The target is replication protein A3 from a percomorph fish, the small subunit of the RPA complex that binds single-stranded DNA. The site centres on a helix near its C-terminus and takes in the flanking loops, the N-terminal segment and part of a sheet.

Target sequence: MAGILDVPKPRITCSLLSQYISRPVCFVGRVEKVHPTGKTFTVADGEGKIATVELNDPLEEGLSGIVEVIGMVSNKGVLMASTYNLLREDKGIPFDLELYTEALKVIHDFPQHYPFEVAASG

The starting design is a 79-residue minibinder that meets this site with two helices: SETYEEAYRRQLRWIRRAIKLIIIAMLRRAKKGRPISFRQFKLLIEGLFAREVKSPEDMEELIEEGWKLYQELLKKLFQ

Folding the sequences together gives this model.
Amino acid sequence: MAGILDVPKPRITCSLLSQYISRPVCFVGRVEKVHPTGKTFTVADGEGKIATVELNDPLEEGLSGIVEVIGMVSNKGVLMASTYNLLREDKGIPFDLELYTEALKVIHDFPQHYPFEVAASG
Amino acid sequence: SETYEEAYRRQLRWIRRAIKLIIIAMLRRAKKGRPISFRQFKLLIEGLFAREVKSPEDMEELIEEGWKLYQELLKKLFQ
Repeated sequence: MAGILDVPKPRITCSLLSQYISRPVCFVGRVEKVHPTGKTFTVADGEGKIATVELNDPLEEGLSGIVEVIGMVSNKGVLMASTYNLLREDKGIPFDLELYTEALKVIHDFPQHYPFEVAASG
Repeated sequence: SETYEEAYRRQLRWIRRAIKLIIIAMLRRAKKGRPISFRQFKLLIEGLFAREVKSPEDMEELIEEGWKLYQELLKKLFQ
């Protein structure tokens, strides 16, 4: 492939889920609840809106904190995760998910300055 | 065609622009009386761009440049 540098997936919040159906995304949120089967868990964005994450391989242990989910958005608006990662939080200084969400909203309002999704220019 | 280094430098330029947009959100928060600390900013930038920024030096530079700009704009906002 001519593109050597791997381009990161668009970062979205819950309000954008319906616009990203069948597309790969990166979603950051606070883990709220892990289903007893470990096959799904819920995450909240910085506005407190909830998304469901579905895993290919069920969690064997609990999950908590701020997670970054890479996956596809299903027709039902579920995050079909290919992977996830816990985000680092400094001692006594939690990751500011509200600021993260606010920042993403501003970035998405100005796609010409940061091309998560390069609009067709033609 | 574009080389890896050229593509990476372009990505860093885009990130700098994104950081300027992030600063707008930070200033809005500061106007509401809840300014963020350097460590909160650092964690935010690292969390947002860990996969895009390939070297610790580049990440450090982005964070330092952004923080300096934020502080300059804060002074103008609350002078």

All structures and effects described here come from computation, and none was measured experimentally.

Trial 1 makes Y4E/W14I in the binder's first helix, where Y4 rests on target I4 and L5, and W14 on target Y114 and P115. Predicted affinity decreases. E4 only grazes target I4, I14 keeps Y114 alone, and binder E52 loses its hydrogen bond to Y114. Lost nonpolar contact is a plausible cause, though the two swaps cannot be separated.

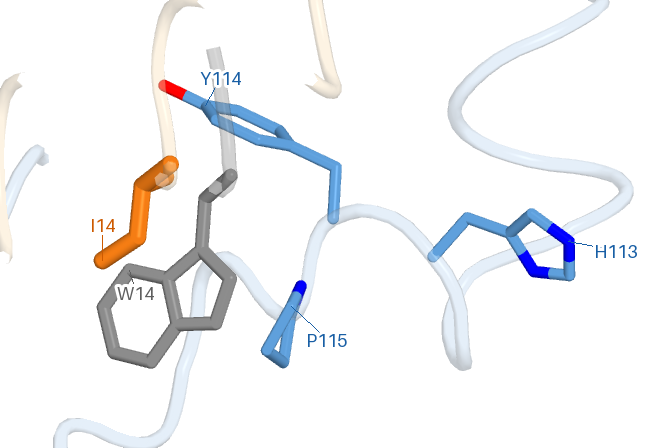
W14I beside target H113, Y114 and P115, with the old side chain gray, the new one orange and target residues blue. Only one of the repeated predictions is pictured each time, with dashes for its possible hydrogen bonds; the text follows the consensus of the predictions, so the two can differ.

Trial 2 tries Y4L alone, replacing the ring that lies on target I4 and L5. This is predicted to strengthen binding, and it becomes the running best. Leucine keeps the L5 contact, while binder Q11 gains a hydrogen bond to target Y114. The benefit may come from that adjustment nearby, since leucine itself adds no contact.

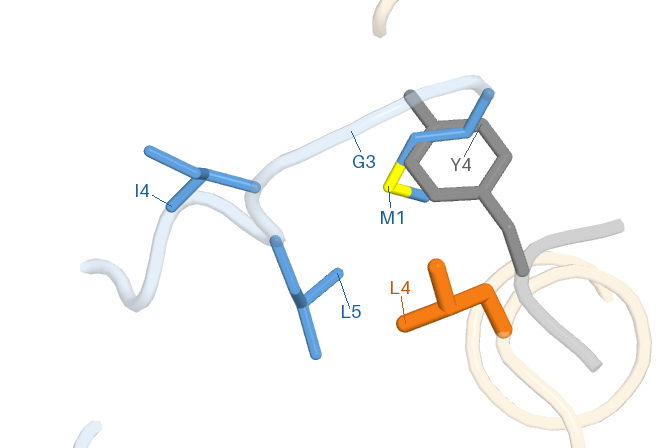
Y4L beside target M1, G3, I4 and L5.

In trial 3, W14D replaces a tryptophan that now covers target Y114, P115, V118 and A119. Predicted affinity decreases sharply. The aspartate hardly reaches the target, the binder shifts, and its Q11 and A18 both leave target Y114. In this background, the pose seems to depend on nonpolar contact at position 14.

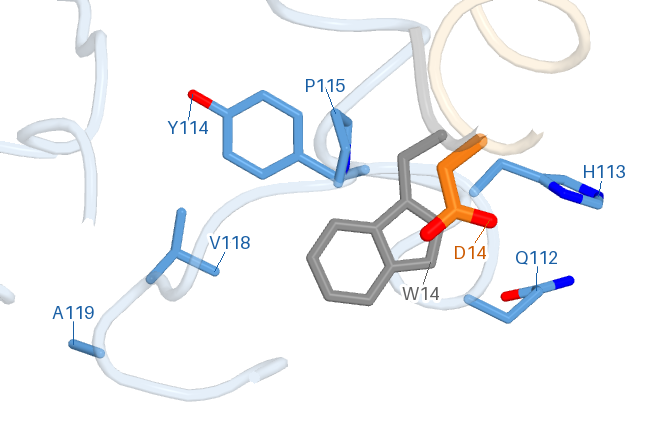
W14D with target Y114, P115, V118 and A119.

Trial 4 combines W14M/Q40E, changing the same tryptophan and a second-helix glutamine that hydrogen-bonds to target D96. The pair is predicted to weaken binding greatly. Methionine retains only target P115, and E40 sets a negative charge beside D96. Repulsion and reduced packing around target Y114 could both contribute.

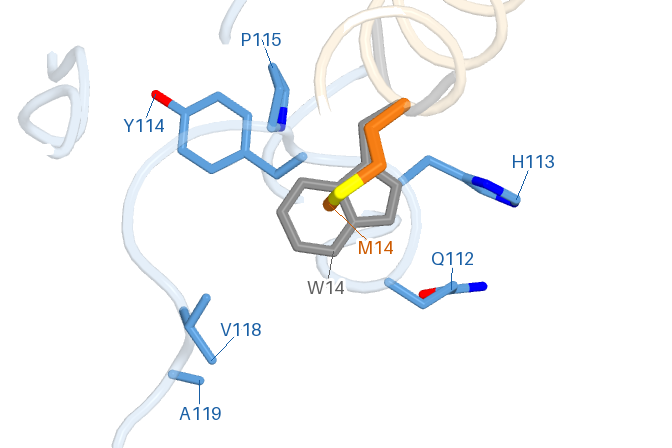
W14M with target Y114, P115, V118 and A119.

Trial 5 is R17W/R51K. Binder R17 lies against target H113, and R51, in the second helix, against I70 in the target's sheet. Predicted affinity decreases steeply. W17 adds target F110 and K51 forms a salt bridge with target E68, but binder L4, Q11 and A18 lose contacts. The bulky tryptophan may unseat the first helix, although it is not tested alone.

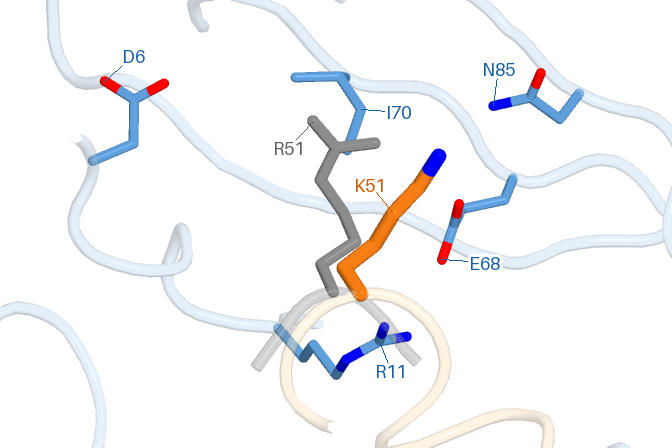
R51K near target D6, R11, E68 and I70.

Trial 6 makes L48M in the second helix, where leucine touches target Y100 and L104 and its backbone hydrogen-bonds to target R11. Predicted affinity increases, so the running best now carries Y4L/L48M. Methionine keeps the hydrogen bond and Y100, and trades L104 for packing against R11. Its flexible, unbranched chain may let the binder settle better, as binder I24, A25 and M26 all gain contacts along the target helix.

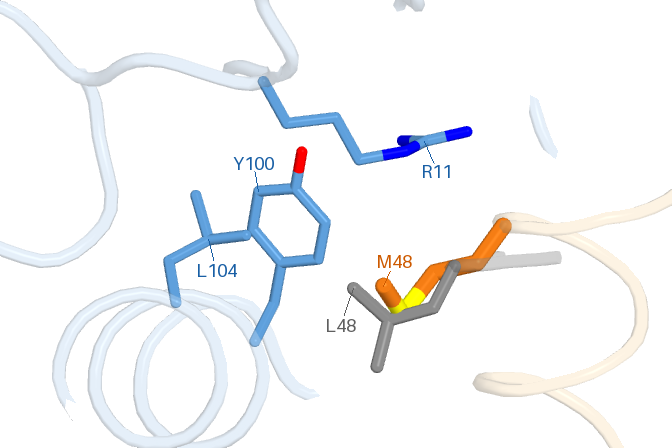
L48M among target R11, Y100 and L104.

Trial 7, M26R, changes a first-helix methionine that leans on target L99. The swap is predicted to weaken binding severely. Arginine still reaches L99 and adds a salt bridge to target E102, but binder L21 comes away from target V106 and I107. The new ion pair apparently cannot pay for rearranging the hydrophobic centre of the interface.

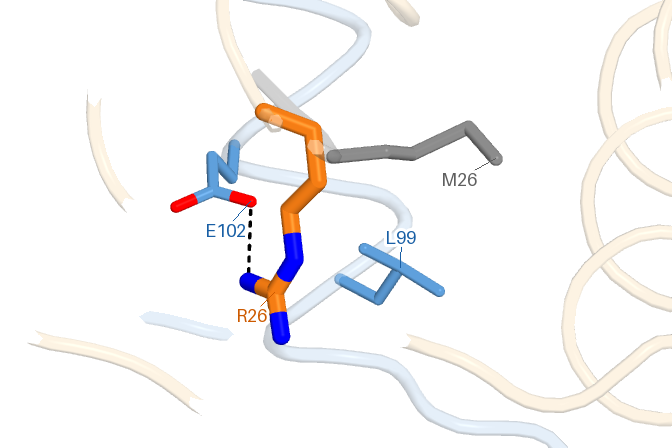
M26R near target L99 and E102, with the old binder laid onto the new pose.

Trial 8 tests W14V, with the tryptophan now resting on target P115 and F116. Predicted affinity is essentially unchanged, and the swap is not kept. Valine holds both contacts and adds target Y114, so a large ring seems unnecessary here in the M48 background.

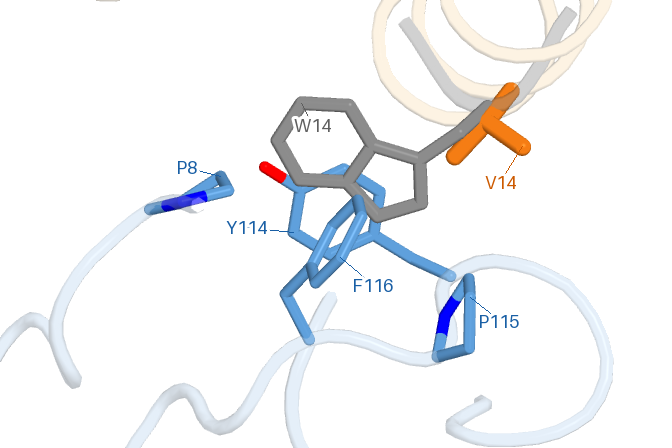
W14V beside target Y114, P115 and F116.

In trial 9, I24V shortens a first-helix side chain that touches target V106. Predicted affinity holds steady, and the running best stands. Valine still reaches V106, which suggests the missing methyl group contributes little.

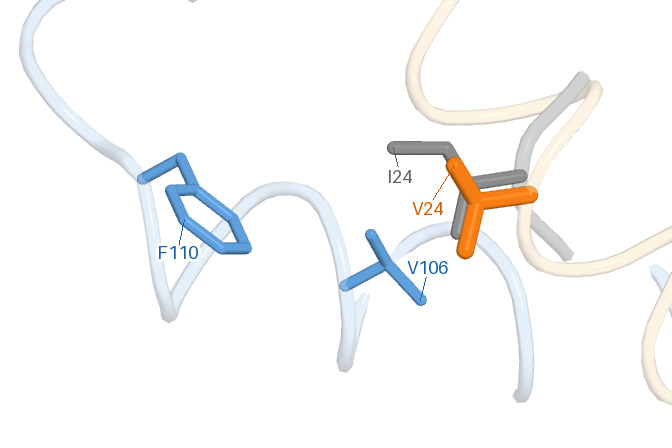
I24V beside target V106 and F110.

Trial 10 makes R39L in the second helix. The arginine pairs with target D90 and touches I93, but also sits near the target's positive R88. There is no appreciable change in predicted affinity, and R39 stays. Leucine lies against target D90, K91 and I93, so added packing and relief from repulsion may offset the lost salt bridge.

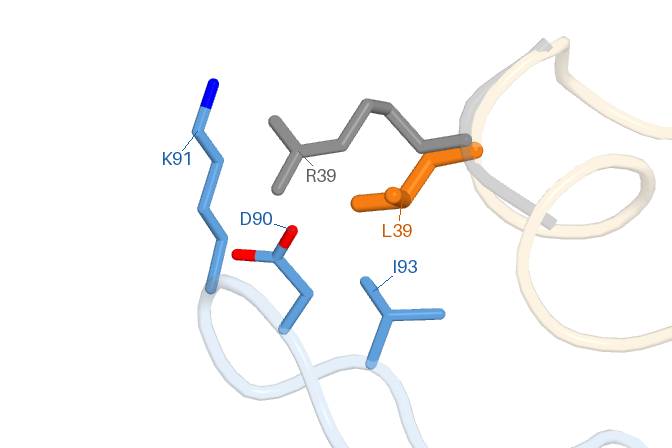
R39L with target D90, K91 and I93.

Trial 11, R51A, removes a side chain that now forms a salt bridge with target D6. Predicted affinity stays about level, leaving the running best in place. Alanine merely brushes target I4. The bridge is probably worth little, as is common for ion pairs exposed to water.

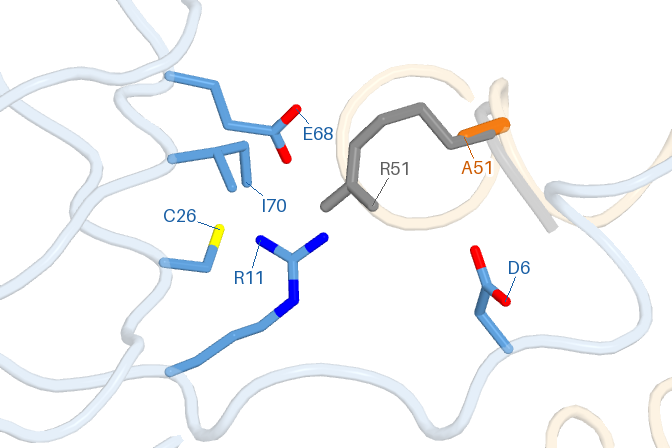
R51A near target D6, R11, E68 and I70.

Trial 12 pairs A25S/R51E. Binder A25 sits against E102 and A103 on the target helix, while R51 bridges to target D6. Together the swaps are predicted to weaken binding markedly. Serine makes only glancing contacts, and E51 touches target I70 close to the acidic E68. A hydroxyl in a snug nonpolar spot, charge repulsion, or both could be responsible.

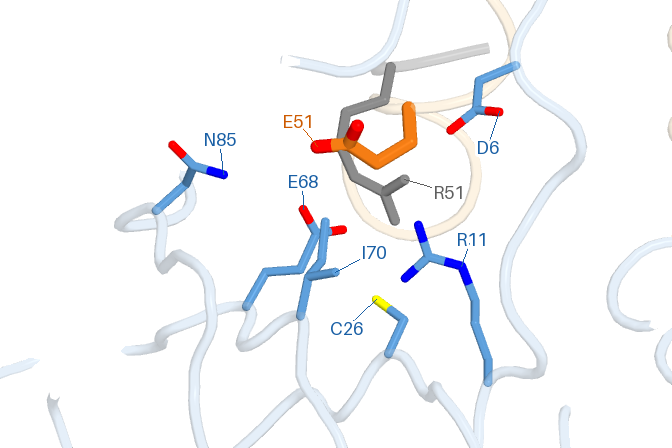
R51E near target D6, R11, E68 and I70.

Trial 13 is R17N/R51L, where R17 currently has no stable partner and R51 pairs with target D6. Predicted affinity scarcely moves, and neither swap is carried forward. N17 hydrogen-bonds to the backbone of target H113, and L51 lies on target C26 and I70. These gains may be cancelled by contacts lost at binder I24, A25 and L44.

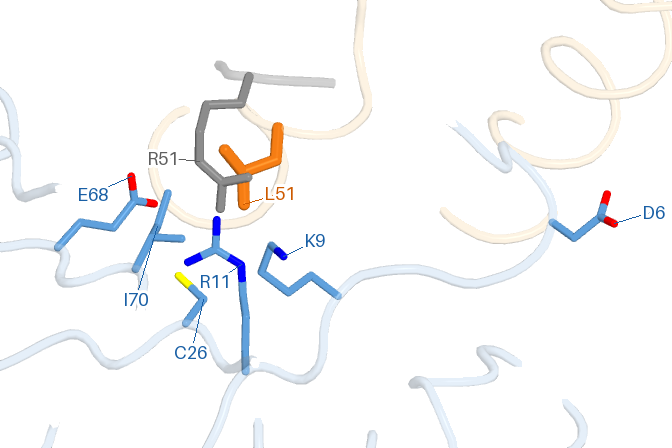
R51L near target D6, C26, E68 and I70.

In trial 14, E52L replaces a second-helix glutamate resting on target P8. The swap is predicted to leave binding much as it is, and it is set aside. Leucine keeps P8 and adds target D6, so this position does not appear to need its charge.

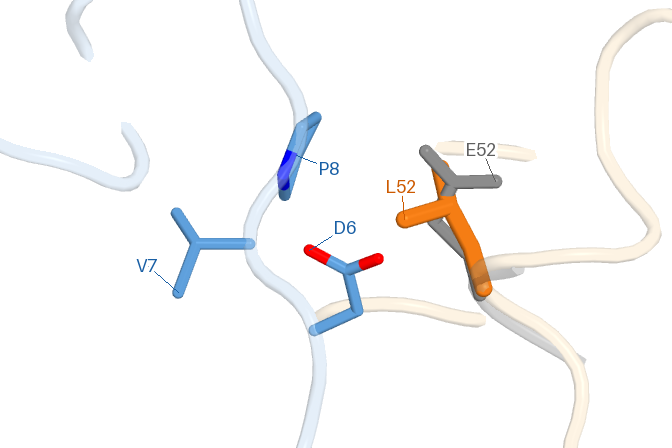
E52L beside target D6, V7 and P8.

Trial 15 makes Q11I in the first helix, where glutamine only skims target L5, D6 and P8. Predicted affinity remains similar, so Q11 is retained. Isoleucine makes firmer contact with L5 and P8, and the contacts do not explain why this brings no benefit.

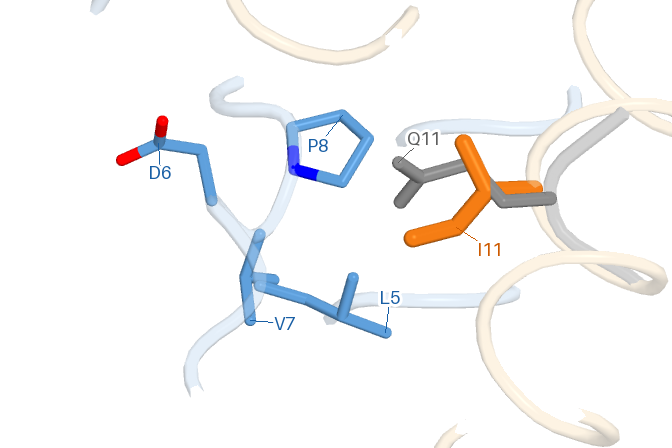
Q11I beside target L5, D6, V7 and P8.

Trial 16 combines I24V/A25K, at binder positions touching target V106 and target E102 and A103, respectively. Predicted affinity decreases substantially. V24 loses its hold, K25 makes only marginal contacts, and binder L21 leaves target I107. Because I24V alone is neutral, the lysine is the likely cause, probably being too long for the gap between the helices.

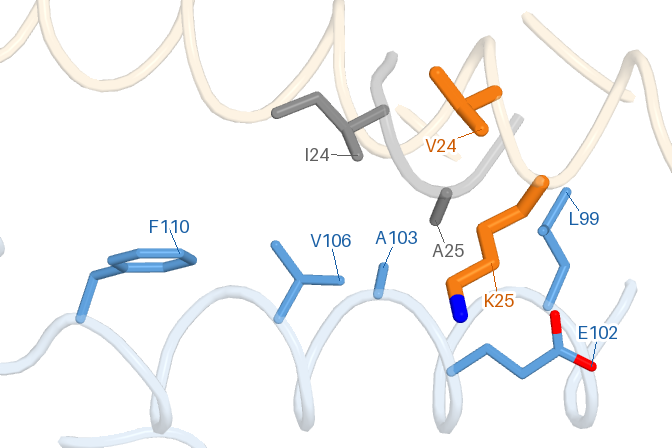
I24V/A25K facing target L99, E102, A103 and V106.

Trial 17 makes L44R/R51H in the second helix. L44 nestles among target F95, L99 and Y100, and R51 pairs with target D6. Predicted affinity decreases drastically. The binder can no longer be placed reliably, so no new contacts can be assigned. Forcing a charge into the hydrophobic patch around position 44 is the likeliest explanation.

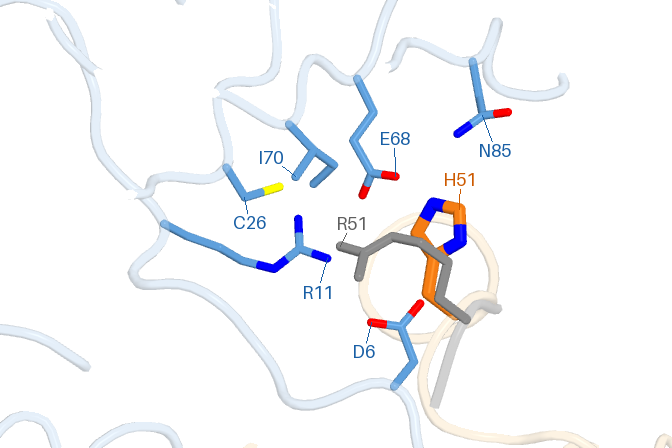
R51H near target D6, E68 and I70, with the variant laid onto the earlier design's pose.

Trial 18 takes R51H alone, again replacing the partner of target D6. Predicted affinity is about the same, and the running best is unchanged. Histidine lies against target E68 and hydrogen-bonds to it. This tolerance points to L44R as the damaging swap in the previous trial.

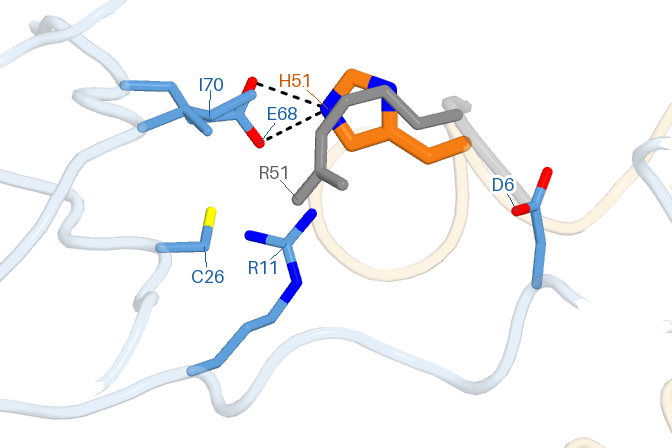
R51H near target D6, R11, E68 and I70.

Trial 19 is L4Y/W14D. Binder L4 now only grazes target G3 and L5, while W14 rests on target P115 and F116. The pair is predicted to strengthen binding and becomes the running best. Y4 covers target G3, I4 and L5, and D14 keeps both of the tryptophan's partners. Binder Q11 gains target L5 and a hydrogen bond to the backbone of D6, while binder I15 reaches target F116. A better grip on the target's N-terminal segment may explain the gain, though neither swap is isolated in this background. The contrast with trials 2 and 3 suggests that both positions depend on the rest of the binder.

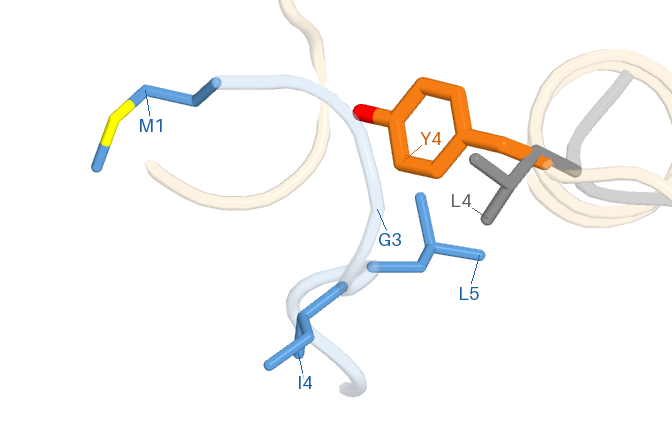
L4Y beside target M1, G3, I4 and L5.

That design is the best overall, with predicted affinity far above the start. Position 4 is tyrosine again, so the net change is W14D/L48M.

Final sequence: SETYEEAYRRQLRDIRRAIKLIIIAMLRRAKKGRPISFRQFKLLIEGMFAREVKSPEDMEELIEEGWKLYQELLKKLFQ

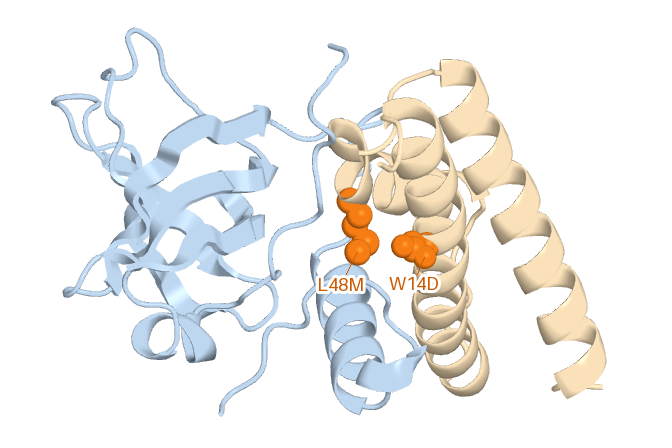
The whole final complex, with the target pale blue, the binder pale orange and the side chains changed by W14D/L48M as orange spheres.

The predictions favor a binder that lays a close-fitting nonpolar face over target L99, Y100, A103, V106 and I107. Binder L21, I22, A25, M26, L44 and M48 supply that face. They favor a small alanine at 25, hydrophobic side chains at 26 and 44, and methionine over leucine at 48, while either isoleucine or valine serves at 24. Every variant that puts a positive charge at 25, 26 or 44 is predicted to bind much more weakly, even when it gains a salt bridge.

Around that core, the best model sets binder R28, R29 and Q40 against the target's acidic D109, E102 and D96. Glutamate at binder 40 or 51, near target D96 or E68, looks best avoided, though each is tested only in a pair. Otherwise binder positions 11, 39, 51 and 52 accept quite different side chains with little predicted effect. Positions 4 and 14 are best chosen together and in context, and alongside M48 the predictions favor tyrosine on the target's N-terminal segment with aspartate beside target P115 and F116.